# Side-chain replacements in a nanobody directed at LAMTOR5

The target is Ragulator complex protein LAMTOR5.

Target sequence: MESTLEQHLDDTMKNPAIIGVLCTDQQGHILGCRGSLSDEHGGVVSVLARQAASLTKDPTDSPTVCLESDSGNILVRAHGTITVAVHKMSS

Starting nanobody, numbered sequentially rather than by an antibody scheme: DVQLVESGGGSVQAGGSLRLSCAASGRTSSIKVMAWFRQAPGKEREFVVAIRLSDGATSYADSVKGRFTISVDNAKDTVYLQMNSLKPEDTAVYYCAAVAARGNYKDIKFYWGLGTQVTVSS

The predicted pose of the binder on its target:
């Protein structure tokens, strides 16, 4: 049985250390979001992932961008044709 | 603003138990998540456990599953960490943390306590 994107977002949010999640396509269009991340973040998230990928030489190695701030950490990573951002408690 | 005060730390022998408390004060109605982190000497601070106050959902680090239990009082301003079957590797300063926010996670702020020392000797 295939799981829906909405189900995967809900499963991610079951971890109370995660306070937001967002998925976009390669153009920054929102595929789904929960919590502290919303559709207004899609463009920035997709651009960050795309620009970060230009720093690696291996196309199979997707970098993770970590934005640390007083409001926690936002982790952004491309997974094939989608980009995922997770907002979590800082460590 | 939110203030967090930990208590209950101390020294025990391996296999023993301790119960940590974290009392929150101030604007506690804004707290959405409470958590424990720990930091051993020479190591980075690591996640131990978190609880979401709205529904009681919890997440534990693998290293403490089955041994540690988080709970919260009825007023949701004090969180407890019951630590059983303690090992020397659990020795650390334990920090209470809170995520405070308005509504749908607007204006998010993170708060940290000053920490309480837990020492487990063999």
């Amino acid at each position: 049985m295939e799981s829906t994107l909405e189900q995967h977002l809900d499963d991610t949010m079951k971890n109370p250390a995660i306070i937001g999640v967002l998925c976009t396509d390669q153009q920054g269009h929102i595929l789904g979001c929960r919590g502290s991340l919303s559709d207004e973040h899609g463009g920035v998230v997709s651009v960050l992932a795309r620009q970060a990928a230009s720093l690696t030489k291996d196309p199979t190695d997707s970098p993770t961008v970590c934005l640390e701030s007083d409001s926690g950490n936002i982790l952004v990573r491309a997974h094939g044709t989608i980009t995922v951002a997770v907002h979590k408690m800082s460590s | 603003d939110v203030q967090l005060v930990e208590s209950g730390g101390g020294s025990v022998q391996a296999g023993g138990s301790l119960r940590l408390s974290c009392a929150a004060s101030g604007r506690t109605s804004s707290i959405k998540v409470m958590a424990w982190f720990r930091q051993a000497p020479g190591k980075e601070r690591e996640f131990v456990v978190a609880i979401r106050l709205s529904d009681g959902a919890t997440s534990y680090a693998d290293s403490v599953k089955g041994r540690f239990t988080i709970s919260v009082d009825n007023a949701k301003d004090t969180v407890y960490l019951q630590m059983n079957s303690l090992k020397p590797e659990d020795t650390a300063v334990y920090y209470c943390a809170a995520v405070a926010a308005r509504g749908n996670y607007k204006d998010i702020k993170f708060y940290w306590g000053l920490g309480t020392q837990v020492t487990v000797s063999s």

All structures and binding outcomes described here are computed, not measured.

## T58I+V99M

In the T58I+V99M variant, the predicted interaction with the target is strengthened. In the binder's CDR3, Val99 lies against target Met89, whereas the longer Met99 reaches target Ile19, and binder Val33 now meets Met89. Position 58 in CDR2 only grazes target Pro16 with either side chain. Flexible, nonpolar methionine plausibly suits this hydrophobic patch, although the two replacements are not tested separately. Both are carried forward, and this design becomes the incumbent, the best so far.

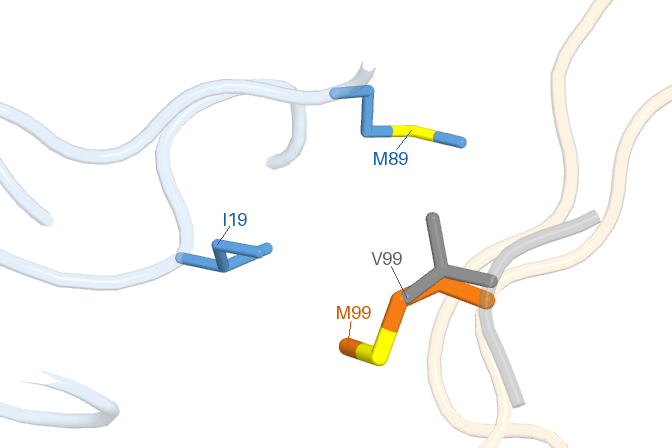
V99M beside target Ile19 and Met89, with the old side chain in gray, the new one in orange and target residues in blue. Here and below, any dashes link polar atoms that lie close in one sampled model; only those that persist from model to model count as bonds in the text.

## I51L+R52Q

I51L+R52Q is expected to weaken binding greatly. In the incumbent's CDR2, Ile51 is marginal to target Pro16, while Arg52 hydrogen-bonds to the backbone of target Met13. Glutamine is shorter and uncharged and may fail to reach that partner, but the variant cannot be placed reliably on the target, so the cause is uncertain. Neither replacement is kept.

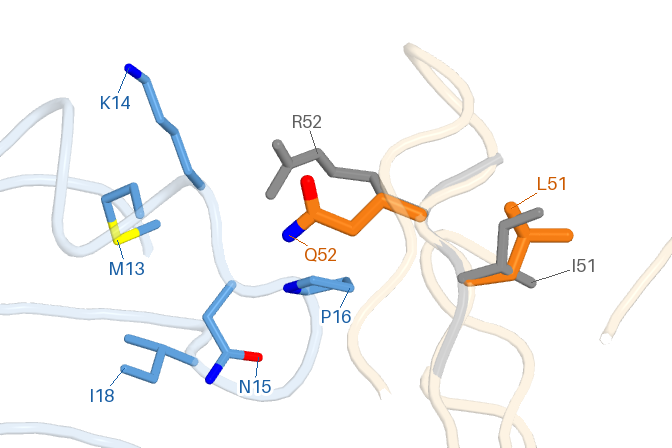
I51L+R52Q superimposed on the incumbent's pose, near target Met13, Lys14, Asn15 and Pro16.

## V33Y

Judged against the incumbent, V33Y confers sharply diminished predicted binding. Val33 in CDR1 rests against target Met89, and with tyrosine there no dependable binding arrangement emerges. A reasonable inference is that the site has too little room for an aromatic ring. Valine stays.

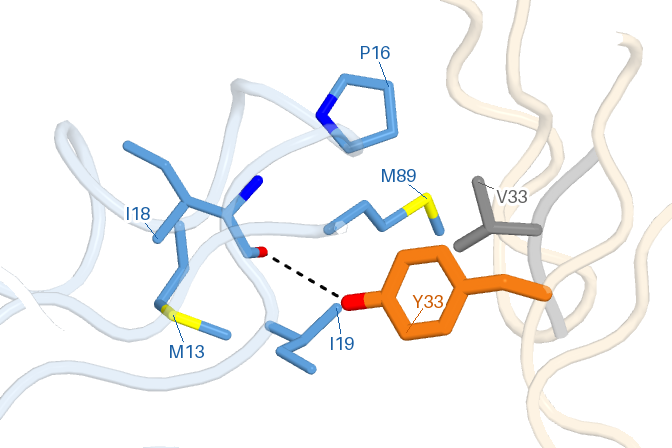
V33Y with target Met13, Pro16, Ile19 and Met89.

## A98I

Following A98I, the nanobody is predicted to bind about as strongly as before. Either residue at this CDR3 position only brushes target Met89, so the added hydrophobic bulk apparently finds little to bury. Elsewhere, binder Arg52 and Trp112 gain contact with target Pro16 and Ser90, respectively, while binder Ser59 loses a hydrogen bond to target Asn15. The incumbent is retained.

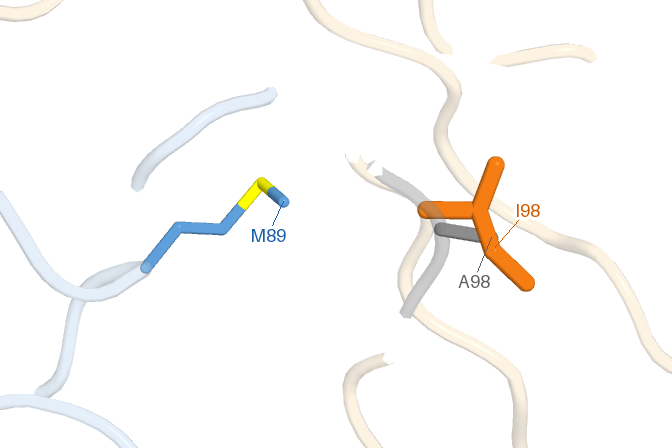
A98I beside target Met89.

## A50P+I108L

If A50P+I108L is introduced, the incumbent is expected to be roughly matched as a binder. In CDR2, Pro50 keeps alanine's contact with target Pro16 and adds target Ala17. In CDR3, Leu108 loosens isoleucine's contact with target Ile19 and only skirts target Ser71 and His87. Binder Arg52 and Ala57 also close on Pro16, but binder Ala35 and Phe37 leave target Met89, and the bond from binder Ser59 to target Asn15 disappears. Gains and losses may cancel, and neither replacement is adopted.

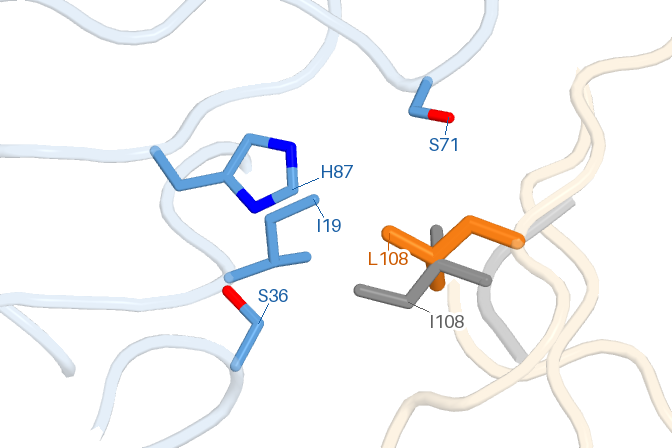
I108L among target Ile19, Ser36, Ser71 and His87.

## I58M+M99N+I108D

In the I58M+M99N+I108D variant, the modelled interaction is severely weakened. Binder Ile58 is peripheral, but Met99 and Ile108 both cover target Ile19. An amide and a carboxylate are costly to strip of water against an aliphatic side chain, which offers a likely explanation. Without a trustworthy model of the complex or separate replacements, the loss cannot be apportioned. The design is set aside.

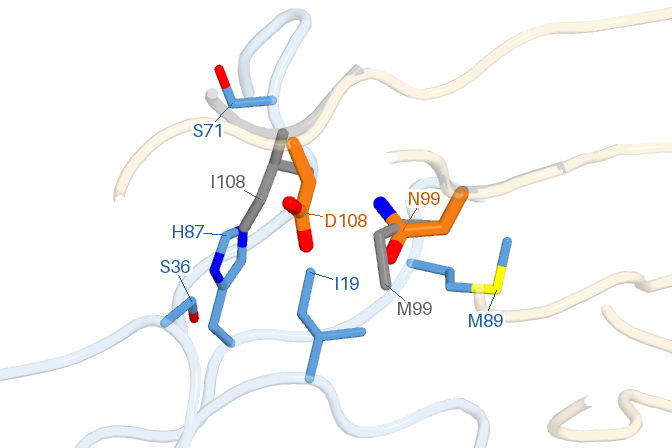
M99N and I108D overlaid on the incumbent's pose, near target Ile19, His87 and Met89.

## F110Q

F110Q is expected to improve binding substantially. Phe110 in CDR3 lies against target Ile19, Ser71, Gly72 and Met89. Gln110 keeps the Met89 contact, settles against target Ser90 and hydrogen-bonds to both its backbone and its side chain. Its own backbone also bonds to that of target Asp70.

The rest of the interface adjusts. Binder Ile108 moves from target Ile19 to His87, binder Ala50 gains target Ala17, and binder Arg52 gains target Pro16, while binder Ser59 loses its bond to target Asn15. These target loops offer polar groups that a phenyl ring cannot satisfy, which probably explains why an amide, both donor and acceptor, fares better. Gln110 joins Ile58 and Met99 in the new incumbent.

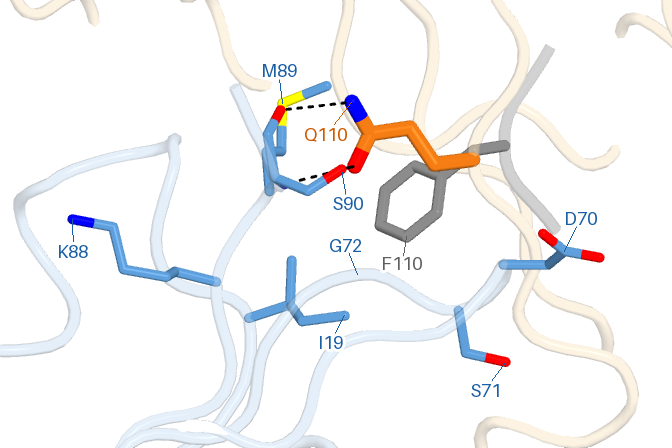
F110Q with target Ile19, Asp70, Ser71, Gly72, Met89 and Ser90.

## K109R

Judged against the incumbent, K109R confers essentially no change in predicted binding. Lys109 in CDR3 hardly reaches target Asp70 and Ser71, whereas Arg109 lies against Asp70. Both side chains are positively charged, and the closer approach seems to add little by itself. The incumbent keeps lysine.

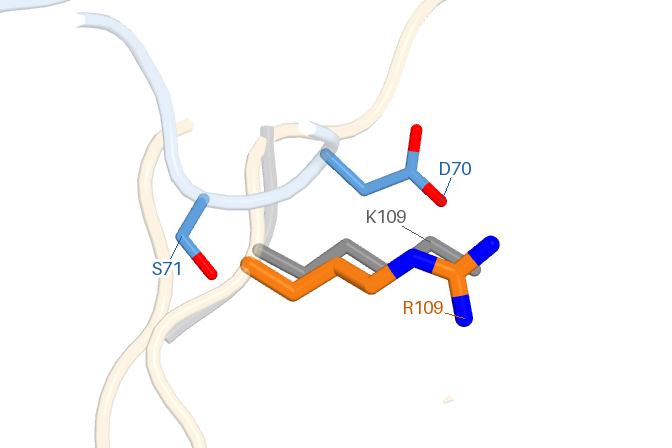
K109R beside target Asp70 and Ser71.

## S59T+Y105V

Following S59T+Y105V, the nanobody is predicted to bind more weakly. Both positions keep their partners: residue 59 in CDR2 meets target Pro16, and residue 105 in CDR3 meets target Gly35 and Ser36. However, binder Val33 loses target Pro16 and Met89, and binder Ala50 loses target Ala17, although binder Ile108 regains target Ile19. This suggests a poorer overall fit, which this design alone cannot assign to either replacement. Both are dropped.

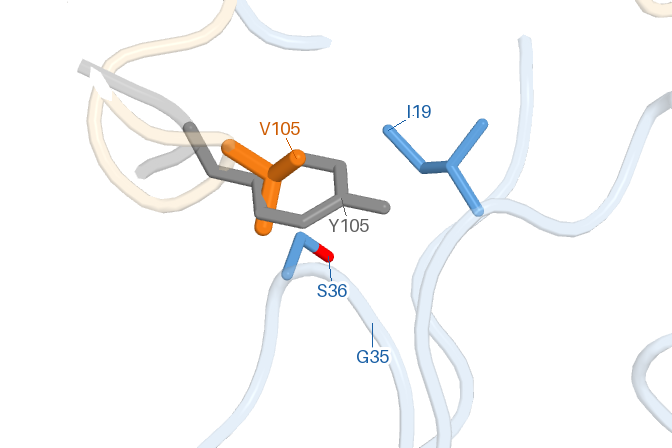
Y105V near target Ile19, Gly35 and Ser36.

## I58T+I108P+K109R

With I58T+I108P+K109R in place, the incumbent is expected to be outperformed. Binder Ile108 contacts target Ser71 and His87 and forms a backbone hydrogen bond to Ser71. Pro108 gives up Ser71 and spans target Ile19 and His87, while binder Tyr105 also gains Ile19. Arg109 moves against target Asp70, and the restored Thr58 remains at the fringe of target Pro16.

Proline's constrained ring may shape CDR3 so that it covers Ile19 better. The earlier neutral result for K109R is compatible with this reading, but proline's contribution is not isolated. All three replacements pass into the new incumbent.

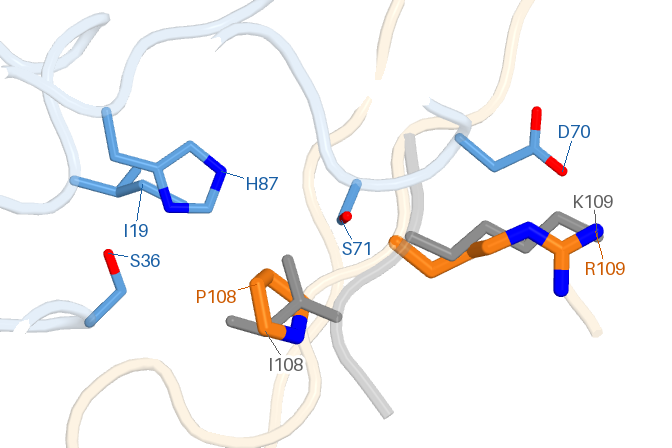
I108P and K109R with target Ile19, Asp70, Ser71 and His87.

## S59T

In the S59T variant, the predicted interaction is approximately preserved. Thr59 retains serine's contact with target Pro16 and adds target Asn15, while binder Val33 loses Pro16. The extra methyl group appears tolerated, which points to Y105V as the likelier liability in S59T+Y105V, although the background has since changed. Serine is retained.

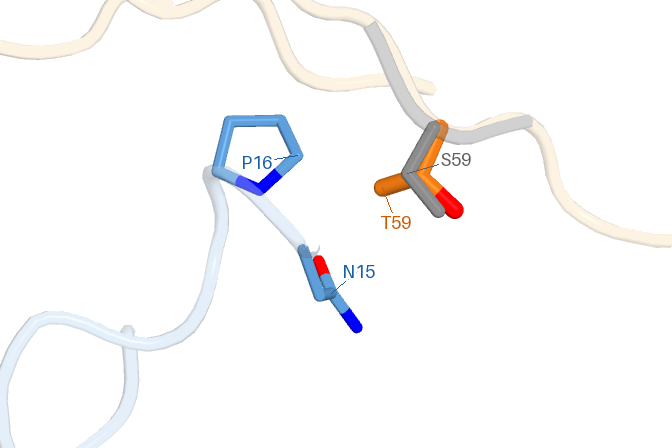
S59T beside target Asn15 and Pro16.

## V33T+I51V+R52F

V33T+I51V+R52F is expected to weaken binding markedly. Thr33 keeps valine's contacts with target Pro16 and Met89 and adds a hydrogen bond to the Pro16 backbone, while position 51 stays peripheral. Phe52 spreads over target Lys14, Asn15 and Pro16 but cannot reproduce arginine's bond to the backbone of target Met13. Losing that bond could explain both this result and that of I51L+R52Q, but each design also alters position 51, and a hydroxyl near Met89 may carry its own cost. The incumbent stands.

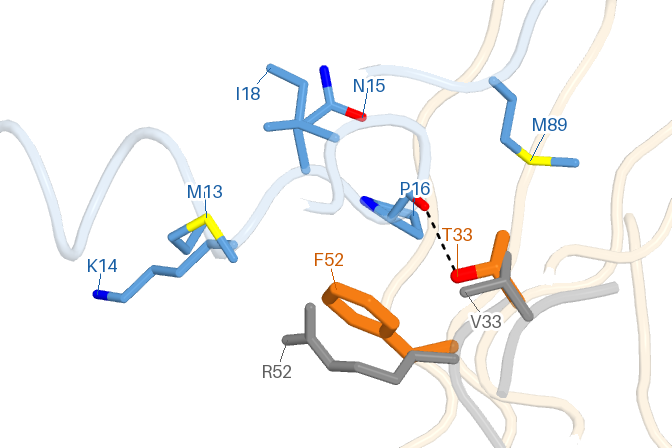
R52F and V33T with target Met13, Lys14, Asn15, Pro16 and Met89.

## P108Y+R109Y

Judged against the incumbent, P108Y+R109Y confers greatly diminished predicted binding. It removes the proline that sits on target Ile19 and His87 and the arginine beside target Asp70. Two adjacent aromatic rings may crowd the site or reshape CDR3, but the modelled complex is too uncertain to show their contacts. Neither is carried forward.

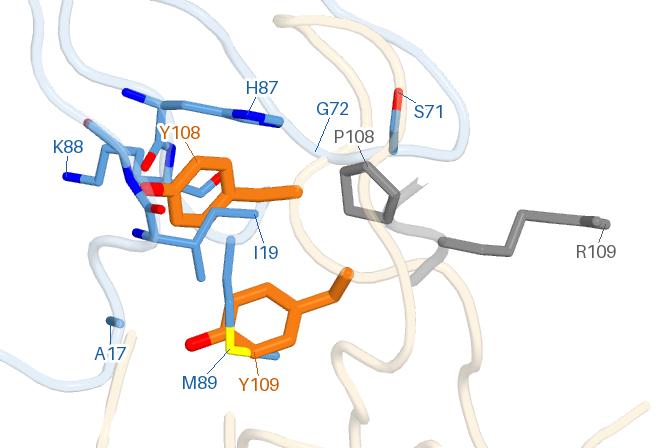
P108Y+R109Y superimposed on the incumbent's pose, near target Ile19, Ser71, His87 and Met89.

## M99F

Following M99F, the nanobody is predicted to bind much more weakly. In the incumbent, Met99 touches both target Ile19 and Met89, whereas Phe99 retains only Ile19. The binder shifts on the target, its Pro108 losing target Ile19 and His87 and its framework Arg45 losing packing against target Ser91. Hydrophobicity alone thus seems insufficient, as a rigid ring probably cannot fit where a slender, flexible chain does. Methionine stays.

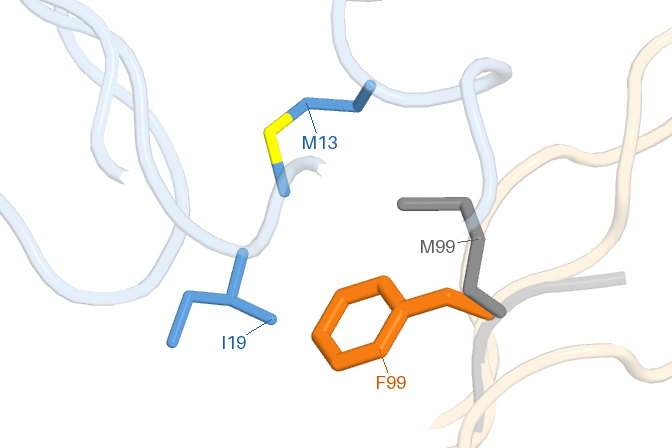
M99F near target Met13 and Ile19, with the incumbent superimposed on the variant's pose.

## P108V+R109K

If P108V+R109K is introduced, the incumbent is expected to remain the better binder. Val108 behaves much as Ile108 did, touching target Ser71 and His87 and bonding to Ser71 through its backbone, but it lacks proline's contact with target Ile19. Lys109 draws back from target Asp70. Binder Tyr105 also loses Ile19, and framework Phe47 loses target Ala17. The recovered hydrogen bond apparently does not repay these losses, and the design is not adopted.

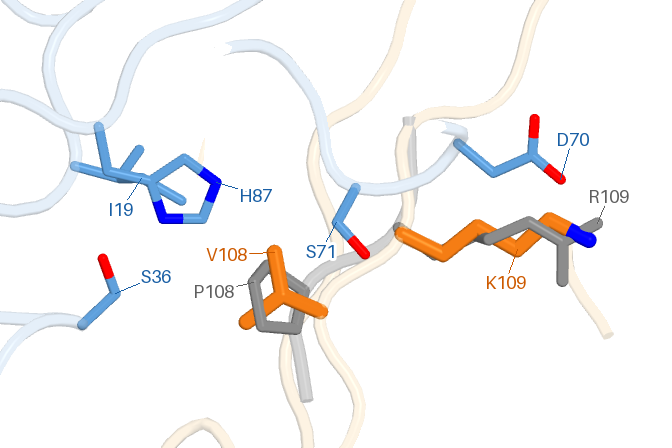
P108V+R109K with target Ile19, Asp70, Ser71 and His87.

## P108S+R109K+Q110L

In the P108S+R109K+Q110L variant, the computed interaction is greatly weakened. Ser108 makes only glancing contact around target Ile19 and His87, as does Lys109 with target Asp70. Leu110 lies against target Ser71 and Met89 but lacks glutamine's hydrogen bonds to target Asp70 and Ser90, and binder Val33 loses target Pro16. CDR3 thus surrenders nonpolar and polar contacts together, and either loss may matter. The incumbent is unchanged.

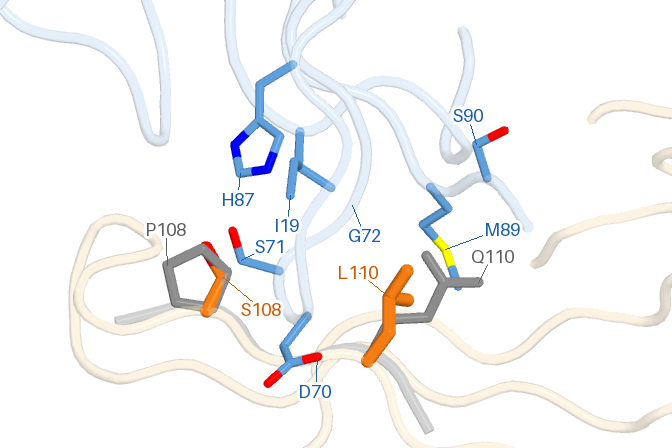
Q110L and P108S with target Ile19, Asp70, Ser71, His87, Met89 and Ser90.

## V33L+I51V

V33L+I51V is expected to weaken binding considerably. Binder Val33 bridges target Pro16 and Met89, whereas Leu33 meets only Met89, and binder Phe47 loses target Ala17. Val51, like isoleucine, scarcely reaches Pro16. A need for compactness at position 33 would agree with V33Y, although an effect of I51V on the nanobody's own structure cannot be excluded. Both replacements are discarded.

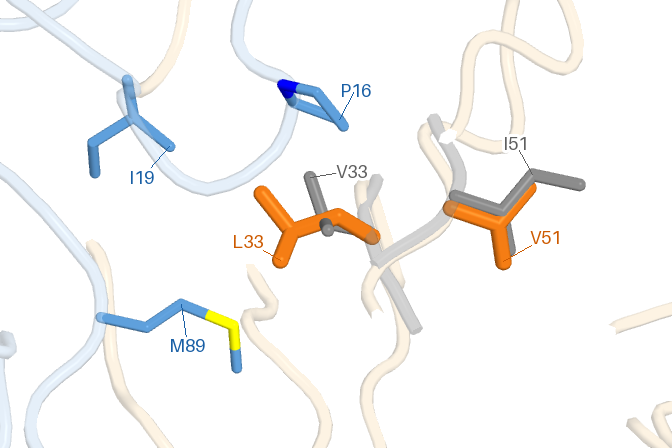
V33L+I51V near target Pro16, Ile19 and Met89.

## Q110G

Judged against the incumbent, Q110G confers severely diminished predicted binding. Glycine removes the side chain that lies against target Met89 and hydrogen-bonds to target Ser90, and no reliable placement is obtained. Its backbone could in principle still pair with target Asp70, so the result suggests that the side chain, or the restraint it places on the loop, is important. Glutamine is kept.

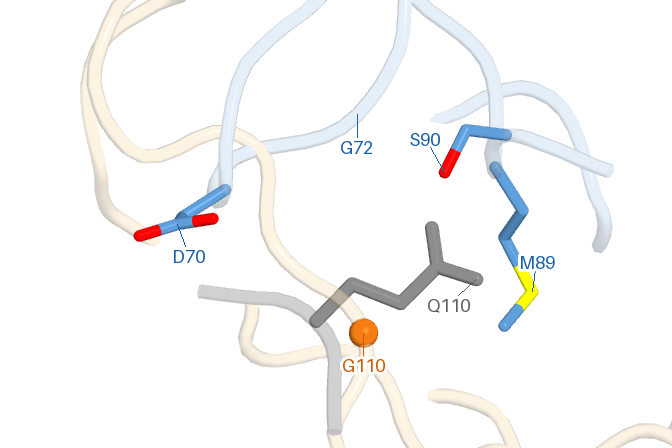
Q110G overlaid on the incumbent's pose, beside target Asp70, Gly72, Met89 and Ser90.

## T58G+Y105N

Following T58G+Y105N, the nanobody is predicted to bind far more weakly. Asn105 remains against target Gly35 and Ser36 but exchanges tyrosine's packing against target Ile19 for a hydrogen bond to that residue's backbone. As with Y105V, loss of the broad aromatic surface is a plausible cause. Position 58 stays marginal to target Pro16, though glycine there could loosen CDR2. The incumbent is retained.

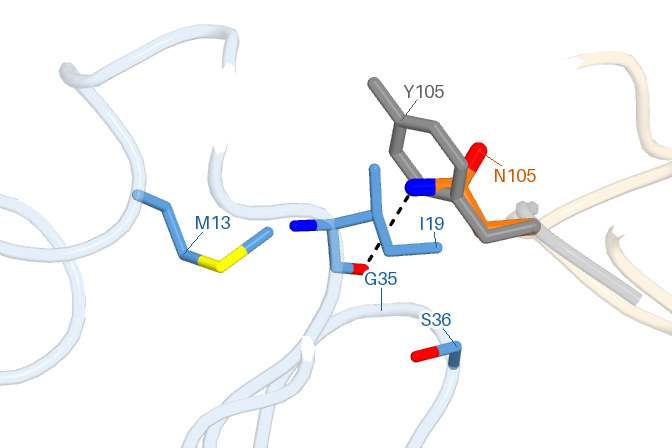
Y105N with target Met13, Ile19, Gly35 and Ser36.

## V99M+I108P+K109R+F110Q

The best design overall carries V99M+I108P+K109R+F110Q, all in CDR3, with position 58 returned to threonine. It is predicted to bind far better than the starting nanobody, and its interface is modelled with confidence.

Final sequence: DVQLVESGGGSVQAGGSLRLSCAASGRTSSIKVMAWFRQAPGKEREFVVAIRLSDGATSYADSVKGRFTISVDNAKDTVYLQMNSLKPEDTAVYYCAAMAARGNYKDPRQYWGLGTQVTVSS

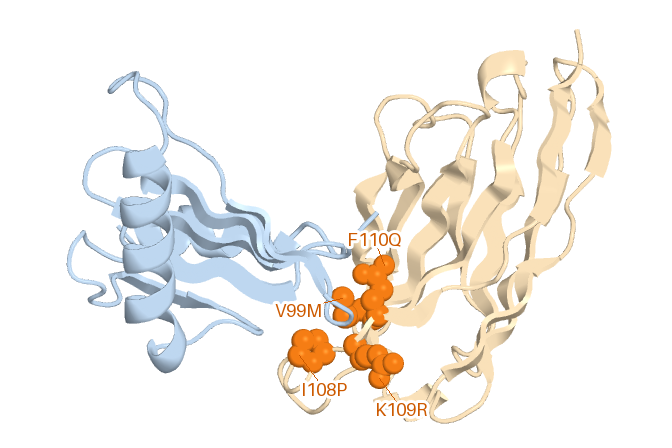
The final complex, with the target in pale blue, the binder in pale orange and side chains that differ from the start as orange spheres.

## What the predictions favor against LAMTOR5

The predictions favor closely fitted nonpolar cover of target Pro16, Ile19 and Met89. Compact binder Val33 bridges Pro16 and Met89, flexible Met99 joins Ile19 to Met89, aromatic Tyr105 extends from Ile19 to target Gly35 and Ser36, and Pro108 spans Ile19 and target His87. Binder Ala35 and Ala50, with framework Phe37, Arg45, Phe47 and Trp112, complete the surface around target Ala17 and the target's last residues.

At the target's loops, the predictions favor hydrogen-bonding partners. The clearest case is binder Gln110, which engages target Asp70 and Ser90. Binder Arg52, which reaches the backbone of target Met13, also appears worth keeping, though it is never varied alone. The binder has some latitude at positions 59, 98 and 109, where S59T, A98I and K109R each change little.

The predictions disfavor aromatic bulk at binder positions 33 and 99, and phenylalanine or glycine at 110. On the less direct evidence of combined replacements, they also disfavor shrinking Tyr105 and placing small polar or charged residues at 99 or 108. An added hydrogen bond is not expected to guarantee a gain, particularly when nonpolar contact with target Ile19 is given up for it.